# Binder variants against a Staphylococcus acetyltransferase

Target, an acetyltransferase from Staphylococcus: MKQLTTKDKSLINQMAKIQESELAQAAKQPSPSAFKIALREEMIIHRLKYSRDMILCIAHEEQMAAFIWGHFDEATTSVTIEMIYVVETYRHQGIATKLKQQIEQWAISMGALSIQGTVDITNEAMQKLNEYLGYHTQKVIMTKSLQSKHEDKKE

Starting minibinder: SKGISRERLERLMELLMDELGFTEDEQRRMREAFEEMVAAGELTVDALFEKLLDVKGDERLRELHEEYRRLIQEDF

Folding the sequences together gives this model.
């Protein structure tokens, strides 16, 4: 397990690709453009330089296997987990648990009073892991589609 | 942010112009503006976006710039 620094350019590129691919998939969009990935790399580098962020990763032979990204917000005295990801072939080996425990230790060291993250309703595994680790649901986002079907036209 | 290399900034510029469909004339004007920016020592992502917007006012470009600013402006 390794803390990322701005010198870890290959791992930062891999992380940026993963994040943009996950965002595109969630929005049901095609593969992310090279521009989006490059801008994501610059954002990650900026956060590592100028913000109170922690990125922990596991890499095998210079290939990203998993990462977790925490951000400490001094105003709320809390850590937000920006993302946690485990590459599919490394899942079900306790990696996510270890990453979350380490980011929680970092959060404690920063003096954080709470730690939080957003989990998709369809991600039952992460929901159960969070419950096991002592997280409680704080709020839910509910959506109603407003796209009408044109059945009221009789033609 | 501060202190981005010319090479990385130029790569962002070329990717943006390709994504947003800059015409050959717009690309030429932007590359000239980029060289002036480099000569002035203005090597930031914000300065790049400002020059791109001067060459081609584009709502997607404004949205991308605001997204970048939002993501990096969590200072303490």
């Amino acid at each position: 397990m390794k803390q990322l620094t701005t010198k870890d350019k290959s791992l930062i590129n891999q992380m940026a690709k993963i994040q943009e691919s996950e965002l595109a998939q969630a929005a049901k969009q095609p593969s992310p453009s090279a521009f989006k990935i490059a801008l994501r790399e610059e954002m990650i580098i900026h956060r590592l330089k100028y913000s109170r962020d922690m990125i922990l990763c596991i890499a095998h032979e210079e290939q990203m296997a998993a990462f977790i990204w925490g951000h400490f917000d001094e105003a709320t005295t809390s850590v937000t987990i920006e993302m946690i990801y485990v590459v599919e072939t490394y899942r079900h080996q306790g990696i996510a648990t270890k990453l979350k425990q380490q980011i929680e230790q970092w959060a404690i060291s920063m003096g954080a009073l709470s730690i939080q993250g957003t989990v998709d309703i369809t991600n039952e595994a992460m929901q159960k892991l969070n419950e096991y680790l002592g997280y409680h649901t704080q709020k839910v986002i509910m959506t109603k589609s407003l796209q009408s079907k044109h059945e009221d036209k009789k033609e | 942010s501060k202190g981005i290399s010319r090479e990385r900034l130029e790569r962002l510029m070329e990717l943006l112009m390709d994504e947003l469909g800059f015409t050959e004339d717009e690309q030429r004007r932007m590359r000239e503006a980029f060289e002036e920016m480099v000569a002035a020592g203005e090597l930031t992502v914000d300065a790049l976006f400002e020059k791109l917007l001067d060459v081609k006012g584009d709502e997607r470009l404004r949205e991308l710039h605001e997204e970048y600013r939002r993501l990096i402006q969590e200072d303490f």

All structures and binding outcomes here are computed predictions, and none comes from an experiment.

1. Evaluate R8S/L15V against the starting sequence, the first working design: is it predicted to be a better binder, a worse binder, or equivalent? Prediction: a worse binder. In the binder's first helix, Arg8 forms a salt bridge with target Glu42, despite lying near the target's positive Lys9, and Leu15 rests against target Ala34 and Phe35. The variant cannot be placed reliably on the target, so its contacts are unknown. Losing a charge and shortening a hydrophobic side chain could each hurt, but their effects cannot be separated. Neither substitution is kept.

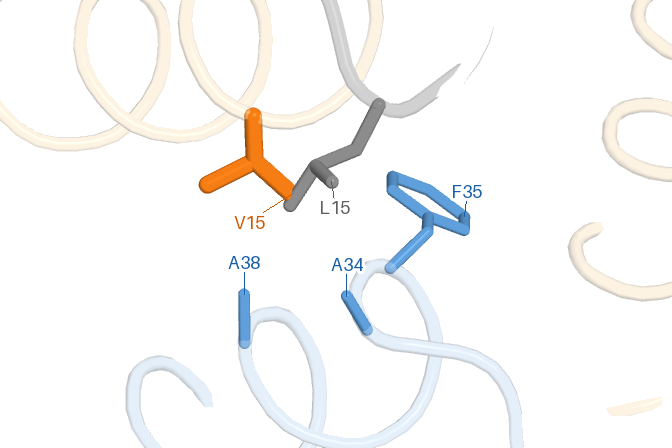
L15V beside target Ala34, Phe35 and Ala38, with the old side chain in gray, the new one in orange and target residues in blue. Here and below, any dashes link polar atoms that lie close in one sampled model; the text counts only contacts that most of the models share.

2. What is the computed verdict on E19D? Prediction: neutral. Binder Glu19, in the first helix, only grazes target Ser33, and the shorter aspartate does the same. Binder Leu12 picks up a contact with target Glu42, to no evident benefit. Keeping the same charge at a marginal contact probably changes little, and the working design retains Glu19.

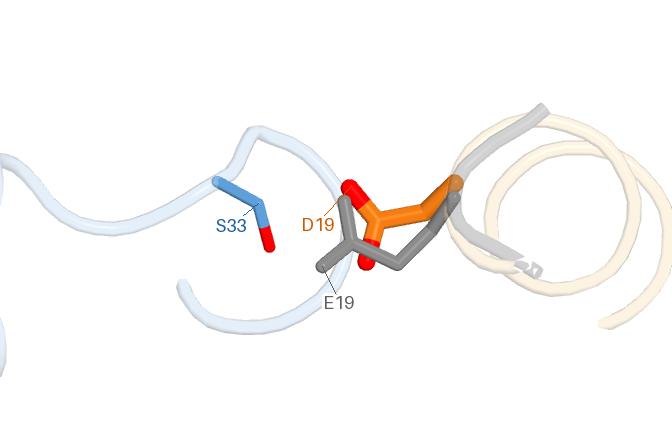
E19D next to target Ser33.

3. Compared with the working design, is the I72V version expected to have improved binding? Prediction: no, binding is on a par. Binder Ile72, in the fourth helix, lies against target Met43 and His46, whereas valine, one carbon smaller, holds no lasting contact with the target. The tie suggests that this packing contributes little. Ile72 stays.

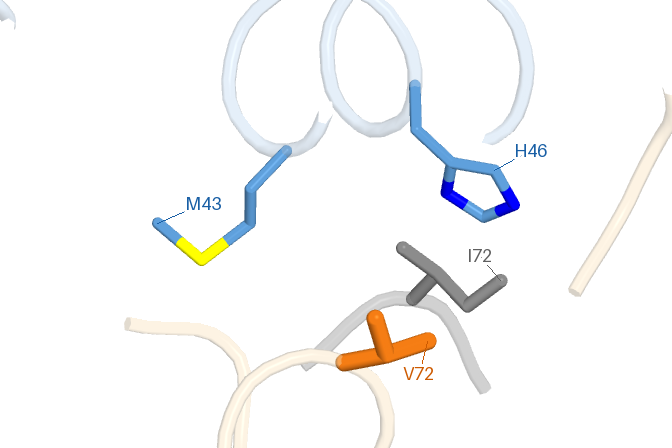
I72V with target Met43 and His46.

4. Can the Q73K variant out-bind the working design in the model? Prediction: yes, it can. Binder Gln73, in the loop after the fourth helix, has no stable partner on the target. Lysine lies along target Arg47 and His71 and forms a salt bridge with target Glu82. Its long hydrocarbon stem and positive tip seem well matched to a surface with an acid at the far end. Elsewhere, binder Phe49 gains packing with target Leu39, and binder Tyr68 with target Met43. Q73K enters the working design.

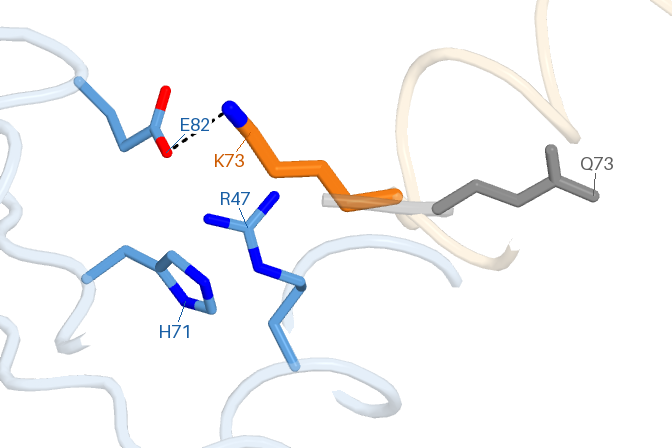
Q73K with target Arg47, His71 and Glu82, the old binder superimposed on the new pose.

5. Does L71E leave predicted binding unchanged? Prediction: no, binding goes up. Binder Leu71, in the fourth helix, makes a backbone hydrogen bond to target Arg47. Glutamate preserves that bond, touches target Met43 and adds a salt bridge with target Arg40. Binder Glu67 also regains the salt bridge with target Lys36 that it has in the starting design. An acid plausibly suits this positively charged face of the target helix. L71E is carried forward.

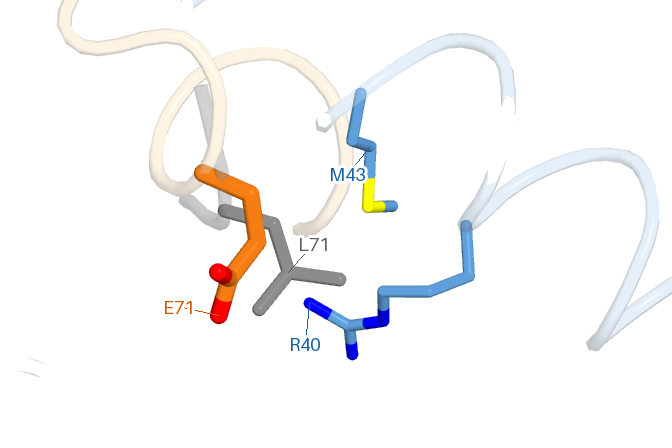
L71E beside target Arg40 and Met43.

6. Evaluate D46S/K73G: is the modelled binder better, worse, or equivalent? Prediction: worse. Binder position 46, in the third helix, has no persistent target contact as either aspartate or serine. Glycine at binder position 73 gives up the salt bridge with target Glu82 and the packing along target Arg47 and His71. That loss is the likelier cause, although an effect of D46S cannot be excluded. Both substitutions are dropped.

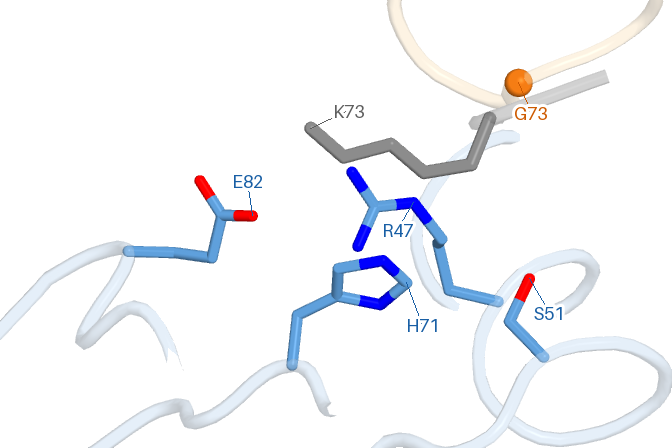
K73G with target Arg47, Ser51, His71 and Glu82.

7. What is the predicted verdict on K73Y? Prediction: strongly detrimental. Tyrosine removes the binder's positive charge near target Arg47, but keeps none of the lysine's contacts with target Arg47, His71 or Glu82. Binder Val45 also loses touch with target Glu42. A large neutral ring apparently cannot stand in for a flexible, positively charged chain, so Lys73 remains.

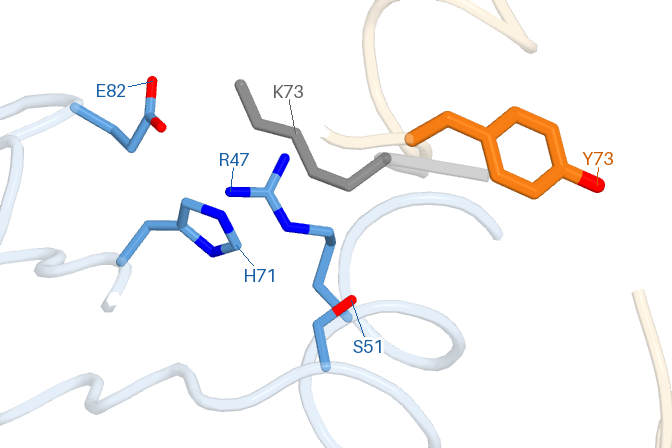
K73Y near target Arg47, Ser51, His71 and Glu82.

8. Relative to the working design, does the K73E version improve computed binding? Prediction: no, binding declines. Glutamate at binder position 73 finds no steady partner, and its charge cannot pair with target Glu82 as the lysine's does. Binder Asp75 also comes close to another acid, the target's Asp73. Glycine, tyrosine and glutamate all lack the positive tip, which supports the inference that it matters here. K73E is set aside.

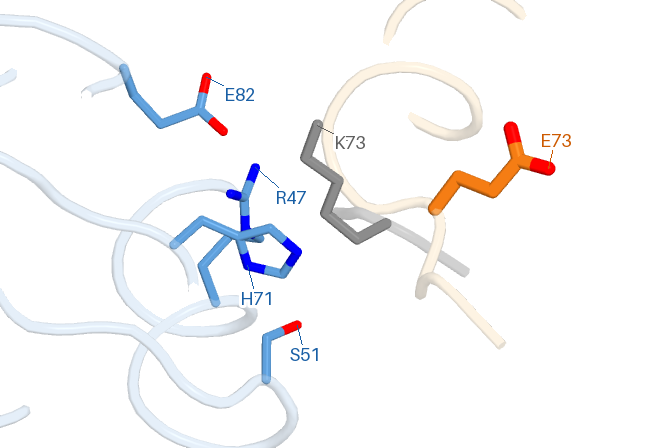
K73E alongside target Arg47, Ser51, His71 and Glu82.

9. Can the I72Y variant be expected to out-bind the working design? Prediction: no, it falls far short. Binder Ile72 touches target Met43 and His46, while tyrosine keeps only Met43. Packing is also lost between binder Val45 and target Glu42, and between binder Tyr68 and target Met43, although binder Lys73 no longer sits close to the like charge of target Arg47. Since valine gives up His46 without penalty, the more plausible explanation is that the bulky, rigid ring disturbs the surrounding fit. Ile72 is retained.

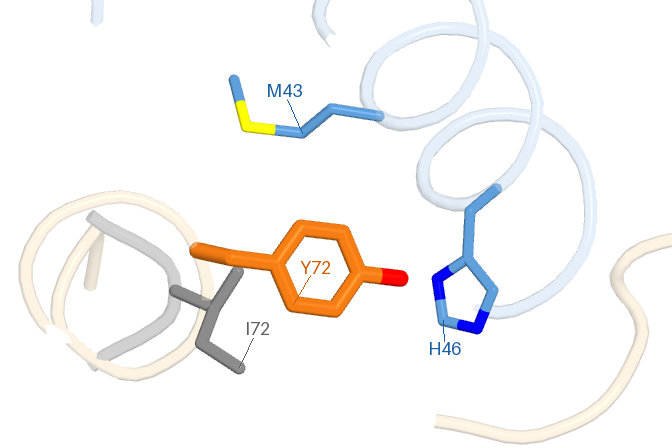
I72Y with target Met43 and His46, the old binder overlaid on the new pose.

10. Does L16A leave modelled binding unchanged? Prediction: no, binding goes up. Binder position 16, in the first helix, touches target Phe35 as either leucine or alanine. With alanine, binder Leu12 and Phe49 also reach that ring, and binder Glu19 hydrogen-bonds to target Ser33. The smaller side chain may let Phe35 settle more closely among its hydrophobic neighbours. This appears to outweigh the loss of salt bridges from binder Arg8 to target Glu41 and from binder Glu67 to target Lys36, and of packing between binder Val45 and target Glu42. L16A joins the working design.

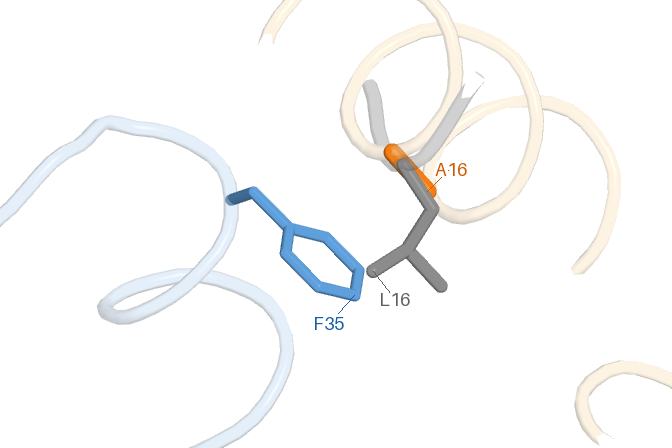
L16A beside target Phe35.

11. Evaluate L15W/E71Y: is predicted binding better, worse, or equivalent? Prediction: much worse. Binder Trp15 keeps the leucine's contacts with target Ala34 and Phe35 and extends to Ala38. Binder Tyr71 trades the salt bridge with target Arg40 for a hydrogen bond, retains the Met43 contact and the backbone bond to Arg47, and adds packing against target Arg47 and Trp69. Binder Val45, Leu64 and Glu67 gain contacts too, but binder Lys73 comes away from target Arg47 and His71. The added bulk may be a poor exchange for the charge pair and the lysine's packing, though neither substitution can be blamed alone. Neither is kept.

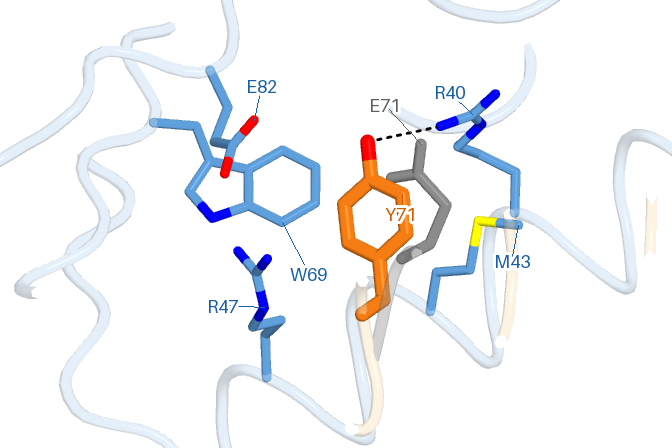
E71Y with target Arg40, Met43, Arg47, Trp69 and Glu82.

12. What is the model's verdict on S1E? Prediction: neutral. The binder's first residue sits in a loop and only brushes target Tyr50, whether it is serine or glutamate. The new charge finds no partner, which probably explains the tie. Ser1 stays.

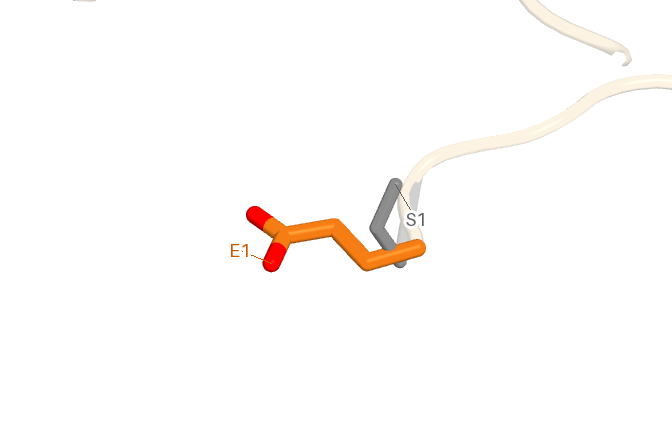
S1E, with no target residue near enough to be drawn.

13. Compared with the working design, is the E19D/L64F version predicted to have improved binding? Prediction: yes, binding improves. Binder Asp19 keeps the glutamate's hydrogen bond to target Ser33 and its contact with Phe35, and now also nestles against Ser33. In the fourth helix, binder Leu64 touches target Phe35, while phenylalanine reaches Lys36 as well. Binder Arg8 gains packing with target Ile45, and binder Glu67 recovers its salt bridge with target Lys36. A snugger fit around Phe35 is a reasonable explanation. E19D alone is neutral in variant 2, but that design lacks Ala16 and other later changes, so L64F cannot take sole credit. Both are carried forward.

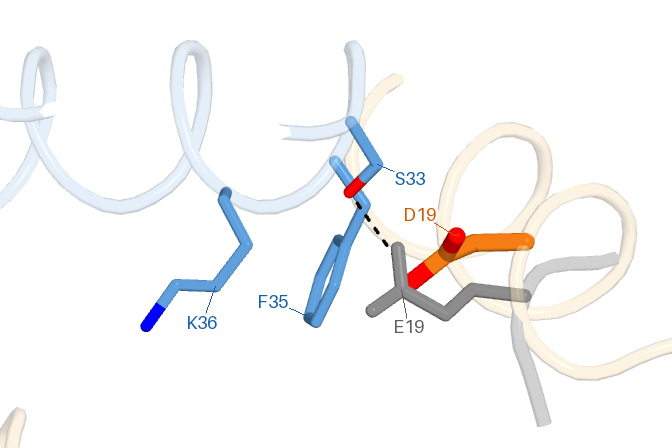
E19D with target Ser33, Phe35 and Lys36.

14. In the model, can the E67N variant out-bind the working design? Prediction: no, it ties. Binder Glu67, in the fourth helix, forms salt bridges with target Lys36 and Arg40 but lies near the negative target Glu20. Asparagine merely skims target Arg40 and Met43. Lost attraction and relieved repulsion may roughly cancel. The working design keeps Glu67.

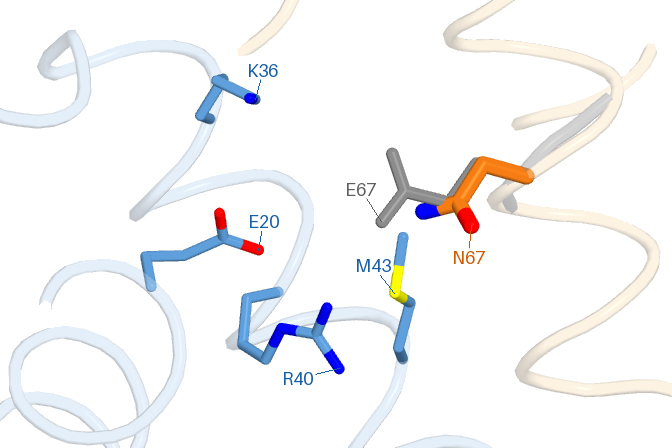
E67N near target Glu20, Lys36, Arg40 and Met43.

15. Does I72R leave computed binding unchanged? Prediction: yes, essentially unchanged. Arginine keeps the isoleucine's contact with target His46 and loses the one with Met43. Binder Lys73 gains a backbone hydrogen bond to target Ser51, while binder Asp75 touches Ser51 and bonds backbone to backbone with target Tyr50. Arginine is large but flexible, which may be why it is tolerated where tyrosine is not. Ile72 remains.

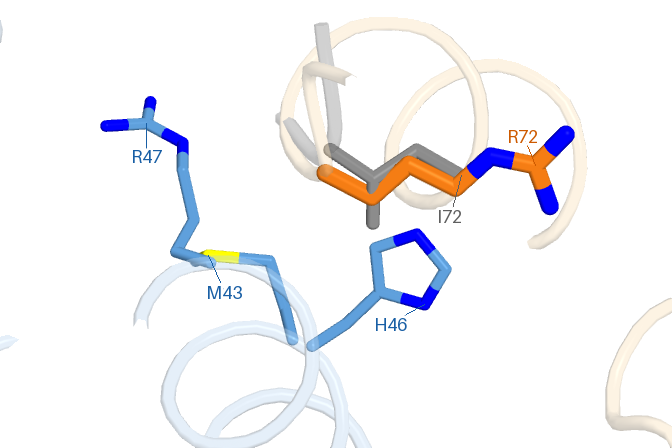
I72R beside target Met43, His46 and Arg47.

16. Evaluate E71I: is it expected to be a better binder, a worse binder, or equivalent? Prediction: a worse binder. Isoleucine retains the contact with target Met43 and the backbone bond to Arg47, and adds packing against target Arg47 and Trp69, but cannot form the salt bridge with target Arg40. Binder Arg8 loses its contact with target Ile45, and binder Glu67 loses both its bridge to target Lys36 and its unfavorable closeness to target Glu20. Together with L71E, this suggests that negative charge serves binder position 71 better than hydrophobic packing does. Glu71 stays.

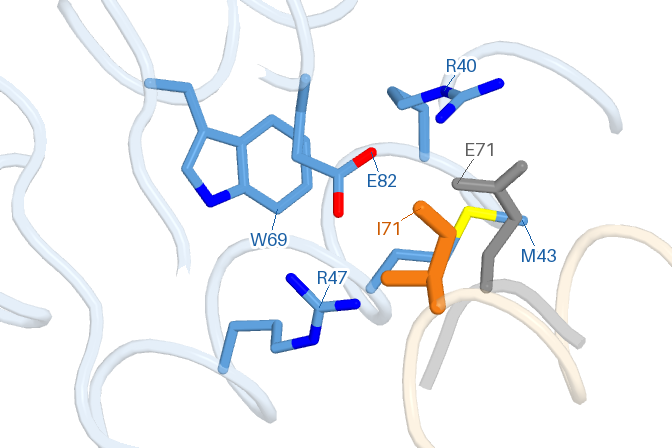
E71I with target Arg40, Met43, Arg47, Trp69 and Glu82.

The best design overall is variant 13, which carries L16A/E19D/L64F/L71E/Q73K. It is predicted to bind far better than the starting design, and its interface is modelled with confidence.

Final sequence: SKGISRERLERLMELAMDDLGFTEDEQRRMREAFEEMVAAGELTVDALFEKLLDVKGDERLREFHEEYRREIKEDF

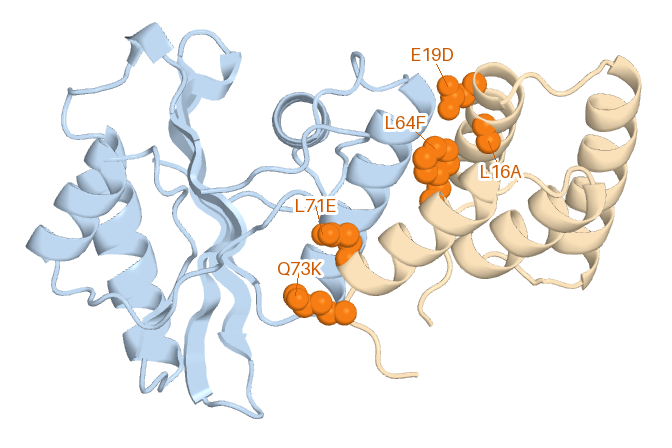
The whole final complex, with the target in pale blue, the binder in pale orange and the side chains that differ from the start as orange spheres.

Against this target, the predictions favor hydrophobic packing along the helix bearing Phe35, Leu39 and Met43, flanked by matched charges. Binder Leu12, Leu15, Phe49 and Phe64 surround target Phe35, with a small alanine preferred to leucine at binder position 16, while binder Tyr68 covers target Leu39 and Met43. Binder Asp19, which hydrogen-bonds to target Ser33, is favored together with Phe64. The clearest charge preferences are an acid at binder position 71, facing target Arg40, and a long, positive side chain at binder position 73, reaching target Glu82. Binder Arg8 and Arg11 pair with target Glu42 and Glu41, though neither is tested alone.

Binder positions 1, 67 and 72 allow some variation. The predictions argue against tyrosine at 72, leucine or isoleucine at 71, and neutral or acidic residues at 73, as well as the combinations R8S/L15V and L15W/E71Y. They favor keeping the salt bridges at binder positions 71 and 73 over trading them for extra bulk.